# Fitting a nanobody to a DUF5655 domain-containing protein

How do you grip a surface that is both charged and greasy? This site on a DUF5655 domain-containing protein mixes arginines with leucine, methionine and tryptophan along a helical stretch flanked by loops. A binder has to cover nonpolar surface without leaving charges stranded away from water.

Target sequence: MNLQASGAADCVEARWQRLPTTWRLMHERGGSPVLSRGVLALIEAASAEPSLRRLYPFTTRFTLWFSARTSHPFEVVAPAVEPLPGGRFQVLSPTRKRVIGEADTARAAVALVVAGLAQAPYSDPDSDPDADSDPDA

Starting nanobody: QVQLAETGGGLVQPGGARTLSCAASESISNLIIVGWYRQAPGKPRELVAEILDSGSTKYGDSLKGRFTISRDNAANTVNLQMNNLAPEDTALYYCNAEQLGDDGEYEYWGQGTQVTVSS

Every structure and outcome here is a computational prediction, untested in the laboratory. Residues are numbered sequentially along each chain, not by an antibody scheme. All mutations are in the nanobody, and each candidate is compared with the parent sequence, the best design so far, which changes only when beaten.

## 1. p.Ile32Leu + p.Leu52Phe + p.Asp103Tyr

Ile32 in CDR1 and Leu52 in CDR2 rest against target Leu25, while Asp103 in CDR3 grazes target Thr59, Thr60 and Arg61. The candidate scores below the parent sequence. It has no reliable binding geometry, and no single mutation can be blamed.

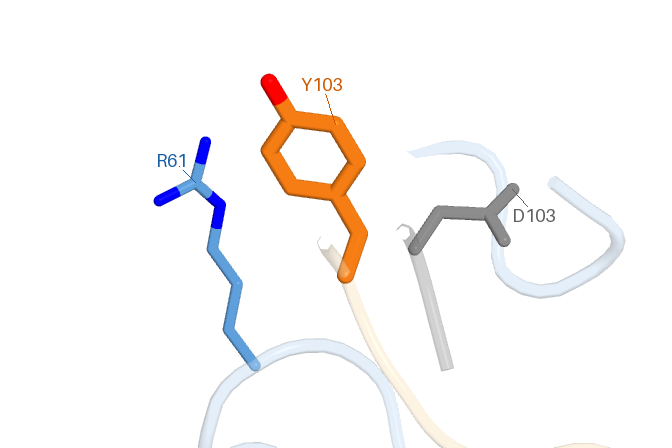
The p.Asp103Tyr mutation near target Arg61, with the old side chain gray, the new one orange and the target blue. Throughout, dashed lines are the polar contacts of just the one model drawn; some don't hold up in repeat predictions, and the text doesn't count them.

## 2. p.Glu107Ser

Glu107 in CDR3 hydrogen-bonds to target Tyr56. Serine comes out behind in the prediction, with no dependable placement on the target. In this arrangement, it may be too short to keep the bond.

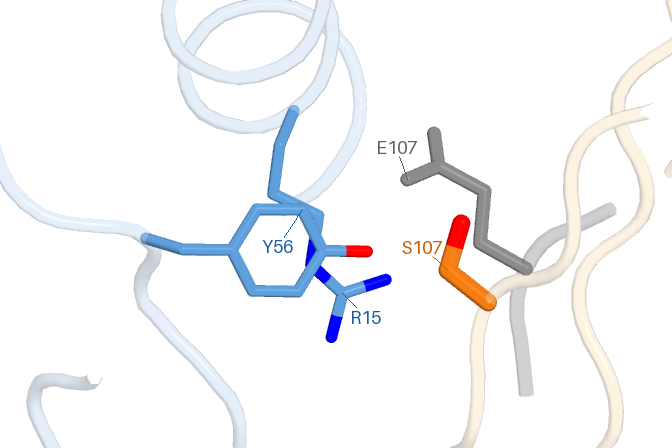
The p.Glu107Ser mutation with target Arg15 and Tyr56.

## 3. p.Gly35Tyr

Gly35 in CDR1 makes no consistent target contact. Tyrosine is predicted to diminish binding sharply, and no convincing complex emerges. A bulky ring probably does not fit here.

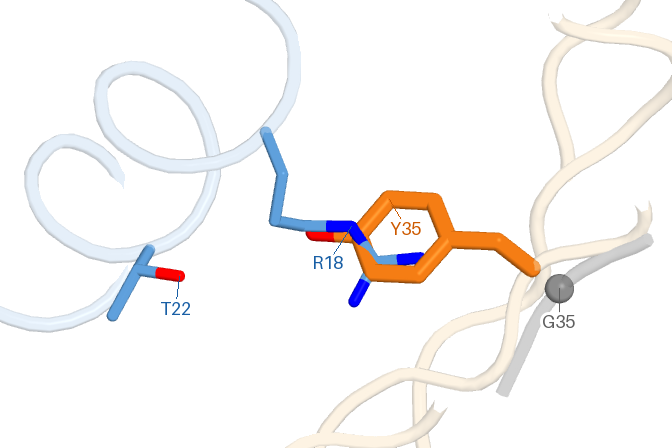
The p.Gly35Tyr variant overlaid on the earlier pose, with target Arg18 and Thr22.

## 4. p.Glu105Thr

Glu105 in CDR3 forms a salt bridge with target Arg15 and hydrogen-bonds to target Thr59, including its backbone. The candidate scores far above the parent sequence and replaces it.

In a shifted pose, Thr105 still hydrogen-bonds to target Thr59 and nestles against target Thr22 and Trp23, while binder Leu100 reaches target Arg29. Threonine's hydroxyl and methyl groups may suit this mixed patch better than a long, charged side chain.

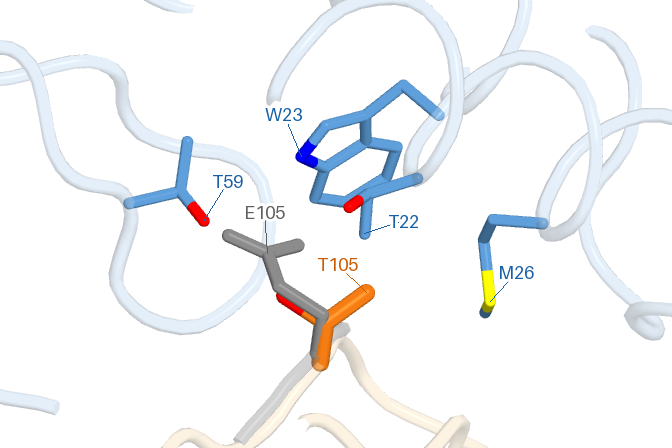
The p.Glu105Thr mutation with target Thr22, Trp23, Met26 and Thr59, the old binder overlaid on the new pose.

## 5. p.Asp53Ser

Asp53 in CDR2 pairs with target Arg29. Serine is expected to reduce affinity greatly, and the binding geometry becomes uncertain. The likely cost is the salt bridge, which a neutral hydroxyl cannot reproduce.

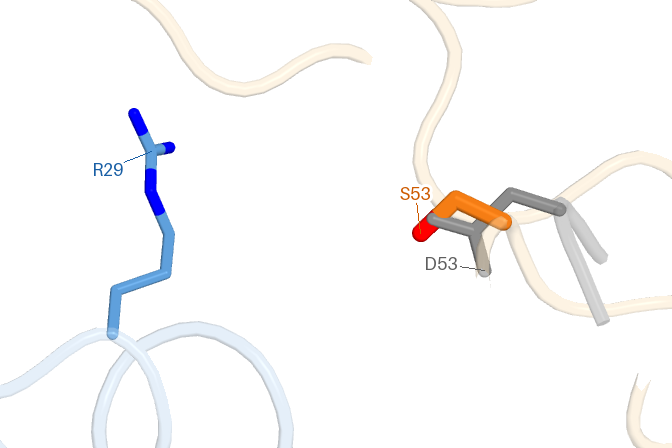
The p.Asp53Ser mutation with target Arg29.

## 6. p.Ile32Val + p.Gly104Asp + p.Glu107Ser

Ile32 touches target Thr22 and Leu25, and Glu107 now pairs with target Arg15. Gly104 in CDR3 only brushes target Trp23, Met26, Arg61 and Phe62. This combination comes out ahead in the prediction, so all three mutations carry forward.

The pose moves again. Asp104 lies against target Thr60 and Arg61, hydrogen-bonding to Thr59 and the Arg61 backbone. Val32 retains target Leu25, while Ser107 gives up the salt bridge. The new aspartate contacts may offset a serine that was unfavorable alone, but the contributions cannot be separated.

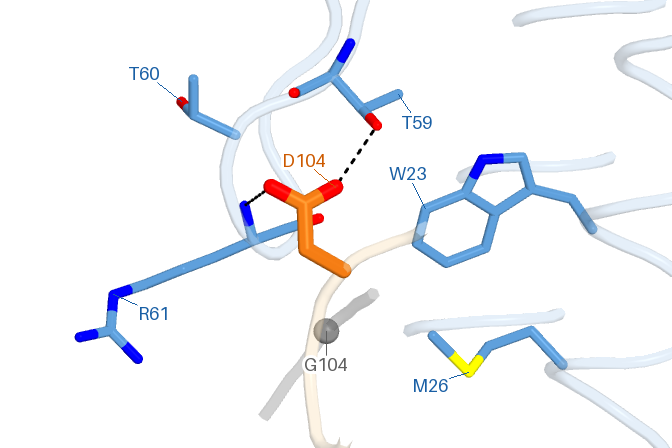
The p.Gly104Asp mutation with target Trp23, Met26, Thr59, Thr60 and Arg61.

## 7. p.Ile33Ala + p.Asp53Glu + p.Tyr108Ser

Ile33 in CDR1 covers target Thr21 and Leu25, Asp53 pairs with target Arg29, and Tyr108 in CDR3 skims target Asn2 and Gln4. The result is a poorer predicted binder.

With the nanobody repositioned, Ala33 meets target Arg18, Glu53 switches its salt bridge to target Arg24, and Ser108 has no lasting contact. Reduced nonpolar coverage or the longer acid could be responsible.

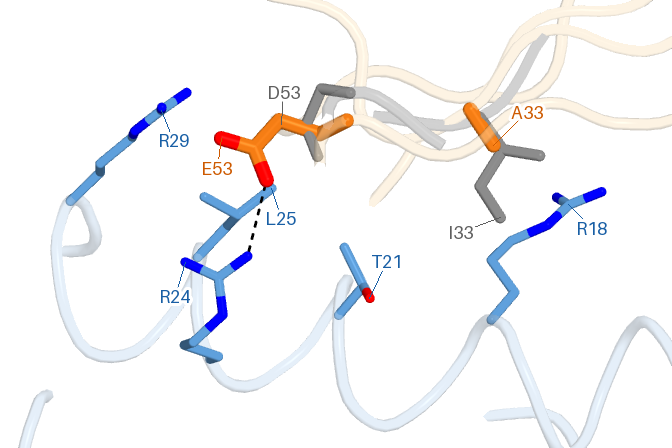
The p.Asp53Glu + p.Ile33Ala mutations with target Arg18, Thr21, Arg24, Leu25 and Arg29, the old binder overlaid on the new pose.

## 8. p.Glu50Arg + p.Leu100Gln + p.Asp104Asn

Glu50 in CDR2 lightly touches target Thr21, Leu100 in CDR3 sits against target Leu25 and Met26, and Asp104 engages target Thr59 through Arg61. The candidate falls far behind in the prediction, without a trustworthy pose. Removing acids and adding arginine may be costly against an arginine-rich surface, as may putting polar glutamine on a greasy patch.

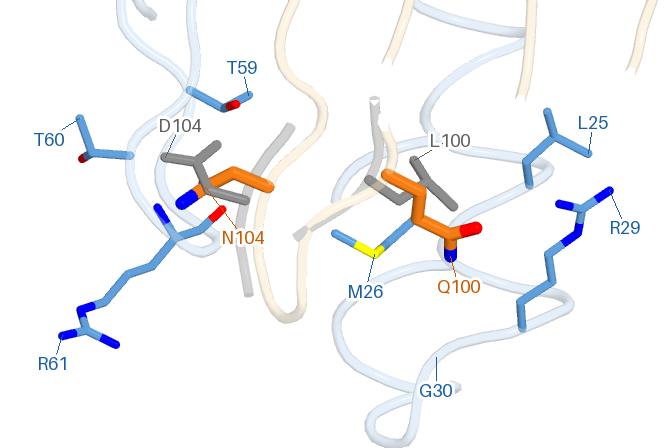
The p.Asp104Asn + p.Leu100Gln mutations overlaid on the earlier pose, with target residues including Leu25, Met26 and Arg61.

## 9. p.Glu98Gly + p.Asp102Arg + p.Thr105Leu

In CDR3, Glu98 pairs with target Arg18 and hydrogen-bonds to target Thr22, Asp102 grazes target Met26, and Thr105 contacts target Thr22 and Trp23. Together, the mutations are predicted to diminish binding.

In the altered pose, Gly98 hardly reaches target Arg18, Leu105 keeps target Thr22 but loses Trp23, and Arg102 stays peripheral. Losing the glutamate's polar contacts is a plausible cause, though it is not isolated here.

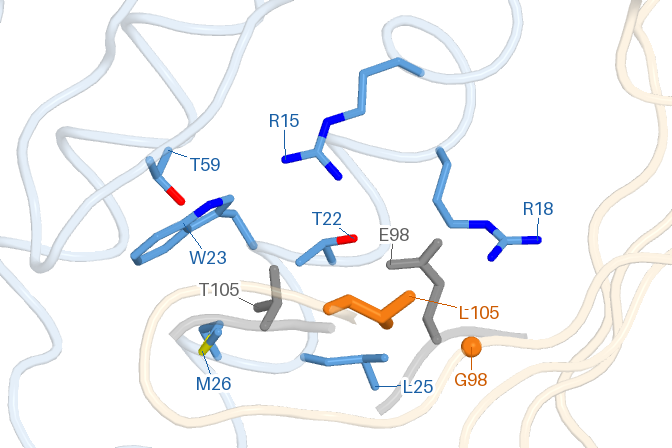
The p.Thr105Leu + p.Glu98Gly mutations with target residues including Arg18, Thr22 and Trp23.

## 10. p.Asp103Gly

Asp103 now lies against target Arg61 and Phe62, forming a salt bridge with the arginine. Glycine scores far below the parent sequence. It makes backbone hydrogen bonds to both residues, but the pose shifts and the framework loses contacts with target Ala8 and Ala9. The new bonds apparently cannot make up for those losses and the missing charge.

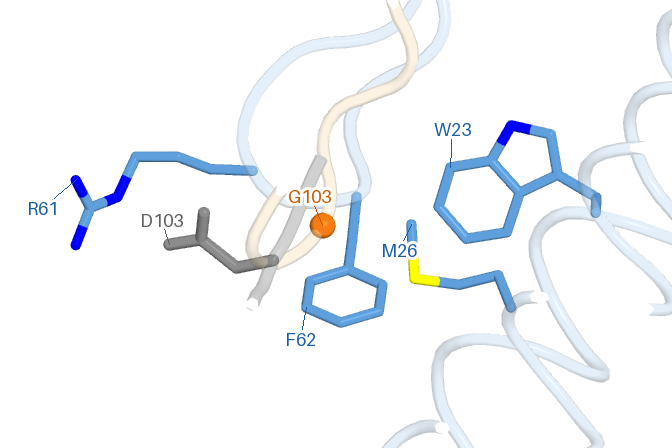
The p.Asp103Gly mutation with target Trp23, Met26, Arg61 and Phe62.

## 11. p.Gly101Val

Gly101 in CDR3 has only a glancing contact with target Met26. Valine is expected to enhance affinity and joins the parent sequence.

Val101 has no steady target partner, and binder Asp104 loses its contacts with target Thr59 and Thr60. The contacts do not explain the gain, although replacing glycine might stiffen the loop.

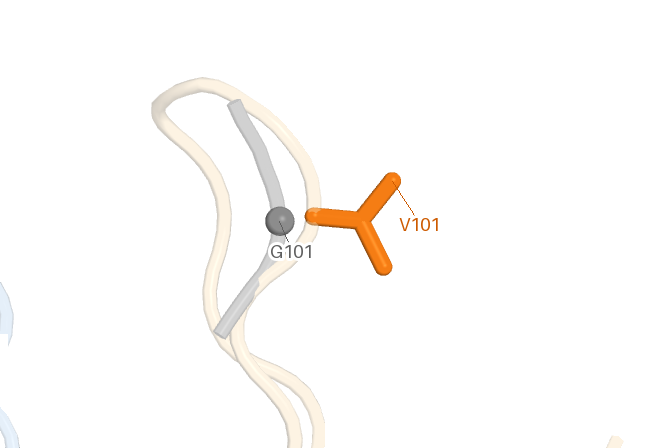
The p.Gly101Val mutation, with no target residue close enough to draw.

## 12. p.Val32Tyr

Val32 leans on target Leu25. Tyrosine makes a much poorer predicted binder. It finds no stable contact, and binder Leu100 also loses target Leu25, suggesting that the ring disrupts this nonpolar cluster.

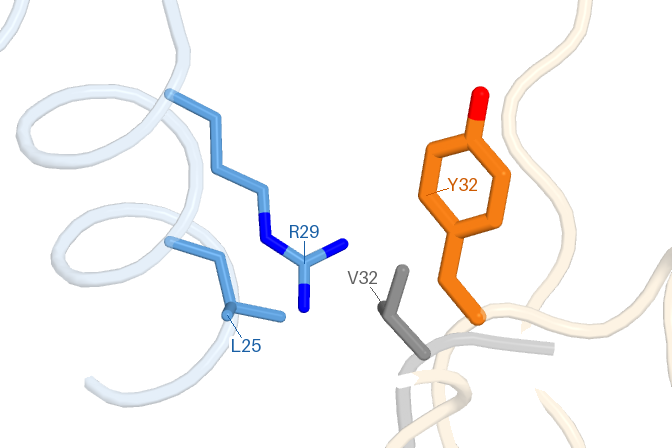
The p.Val32Tyr mutation with target Leu25 and Arg29.

## 13. p.Ile33Trp

Ile33 sits against target Thr21 and Leu25. Tryptophan comes out far behind in the prediction, leaving the complex poorly defined. Its indole is probably too large for the space beside the helix.

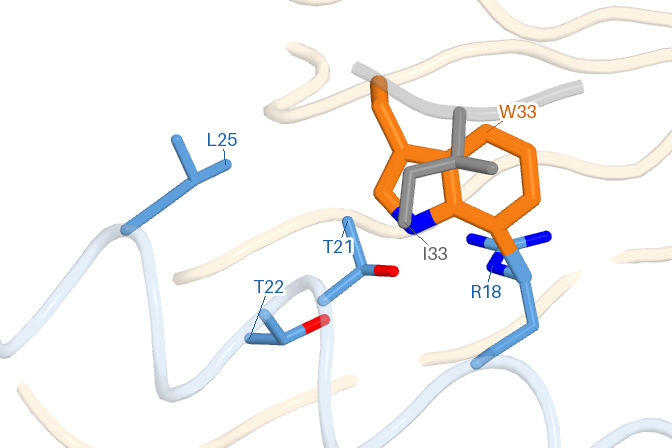
The p.Ile33Trp mutation with target Arg18, Thr21, Thr22 and Leu25.

## 14. p.Asp102Ile

Asp102 scarcely reaches target Met26. Isoleucine is expected to reduce affinity substantially. It makes no persistent contact, and a pose shift breaks framework contacts with target Ala8 and Arg18. Aspartate may matter indirectly, through loop shape or overall charge, which would also fit the arginine in candidate 9.

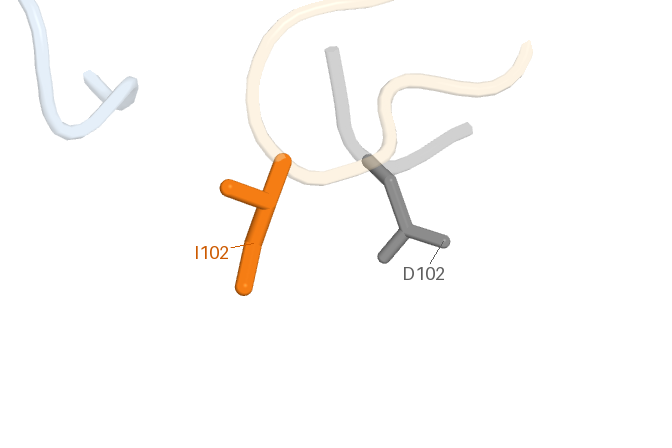
The p.Asp102Ile mutation, with no target residue near enough to show.

## 15. p.Asp104Leu

Asp104 hydrogen-bonds to the backbone of target Arg61. With leucine, the candidate scores far below the parent sequence. Leu104 has no regular partner, binder Leu100 loses target Leu25, and binder Thr105 loses target Trp23. The aspartate may anchor CDR3 so that its neighbors fit.

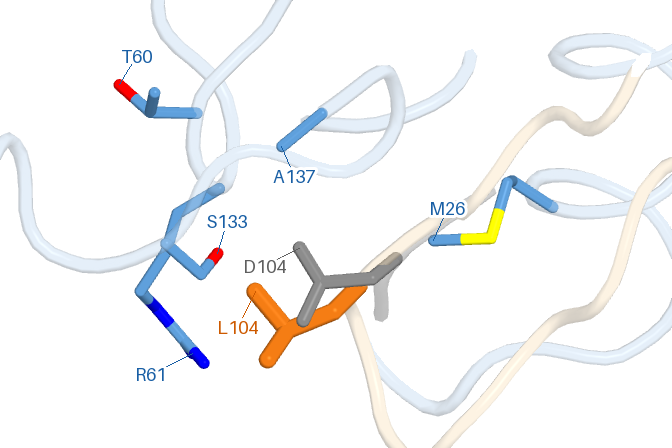
The p.Asp104Leu mutation with target residues including Met26, Thr60 and Arg61.

## 16. p.Leu100Ile

Leu100 spans target Leu25 and Met26. Its isomer is predicted to diminish binding markedly. Ile100 keeps target Met26 but trades Leu25 for Thr22, and the shifted framework loses contacts with target Ala8 and Ala9. Branching closer to the backbone seems to spoil the fit despite similar hydrophobicity.

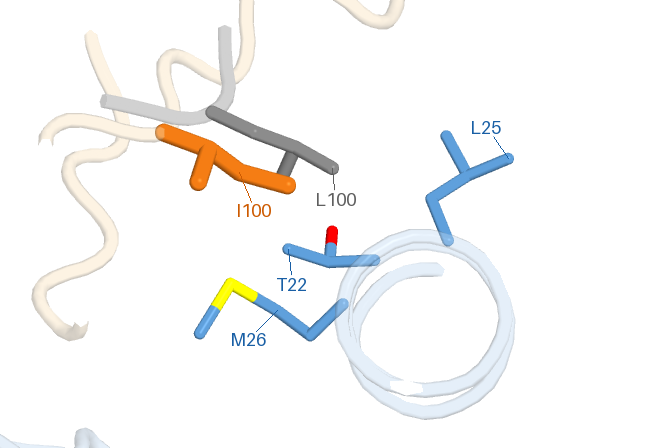
The p.Leu100Ile mutation with target Thr22, Leu25 and Met26.

## What this target wants

The best design is candidate 11, a far better predicted binder than the start, with a confidently modelled interface. It carries p.Ile32Val + p.Gly101Val + p.Gly104Asp + p.Glu105Thr + p.Glu107Ser.

Final nanobody: QVQLAETGGGLVQPGGARTLSCAASESISNLVIVGWYRQAPGKPRELVAEILDSGSTKYGDSLKGRFTISRDNAANTVNLQMNNLAPEDTALYYCNAEQLVDDDTYSYWGQGTQVTVSS

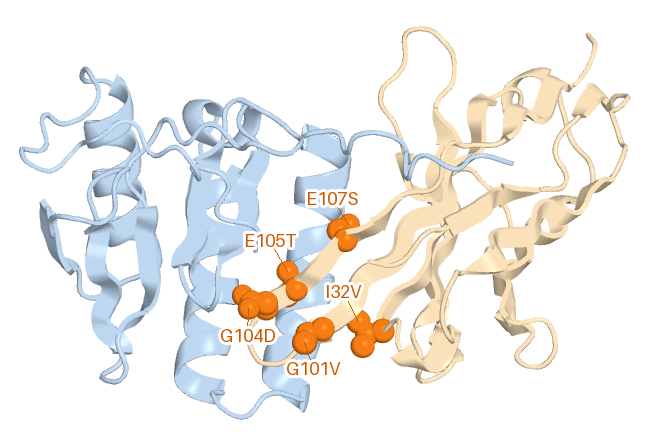
The final complex, with the target pale blue, the binder pale orange and side chains that differ from the start as orange spheres.

The predictions favor aliphatic side chains around target Leu25, supplied by binder Val32, Ile33, Leu52 and Leu100, and a compact threonine at binder position 105 against target Thr22 and Trp23. Valine is preferred to glycine at binder position 101, despite making no steady contact.

They also favor acids facing the arginines: binder Asp53, Glu98 and Asp103 pair with target Arg29, Arg18 and Arg61, respectively, while binder Asp104 hydrogen-bonds to the Arg61 backbone. Framework residues, including Tyr37, Arg45 and Trp109, extend the interface across the target's N-terminal loop and adjoining helix.

The changes to avoid are large aromatics at binder positions 32, 33 and 35, isoleucine at 100, and removal of the aspartates at 53 and 102 through 104. Charge still needs the right placement: at position 105, trading a salt bridge for close packing brings a large predicted gain.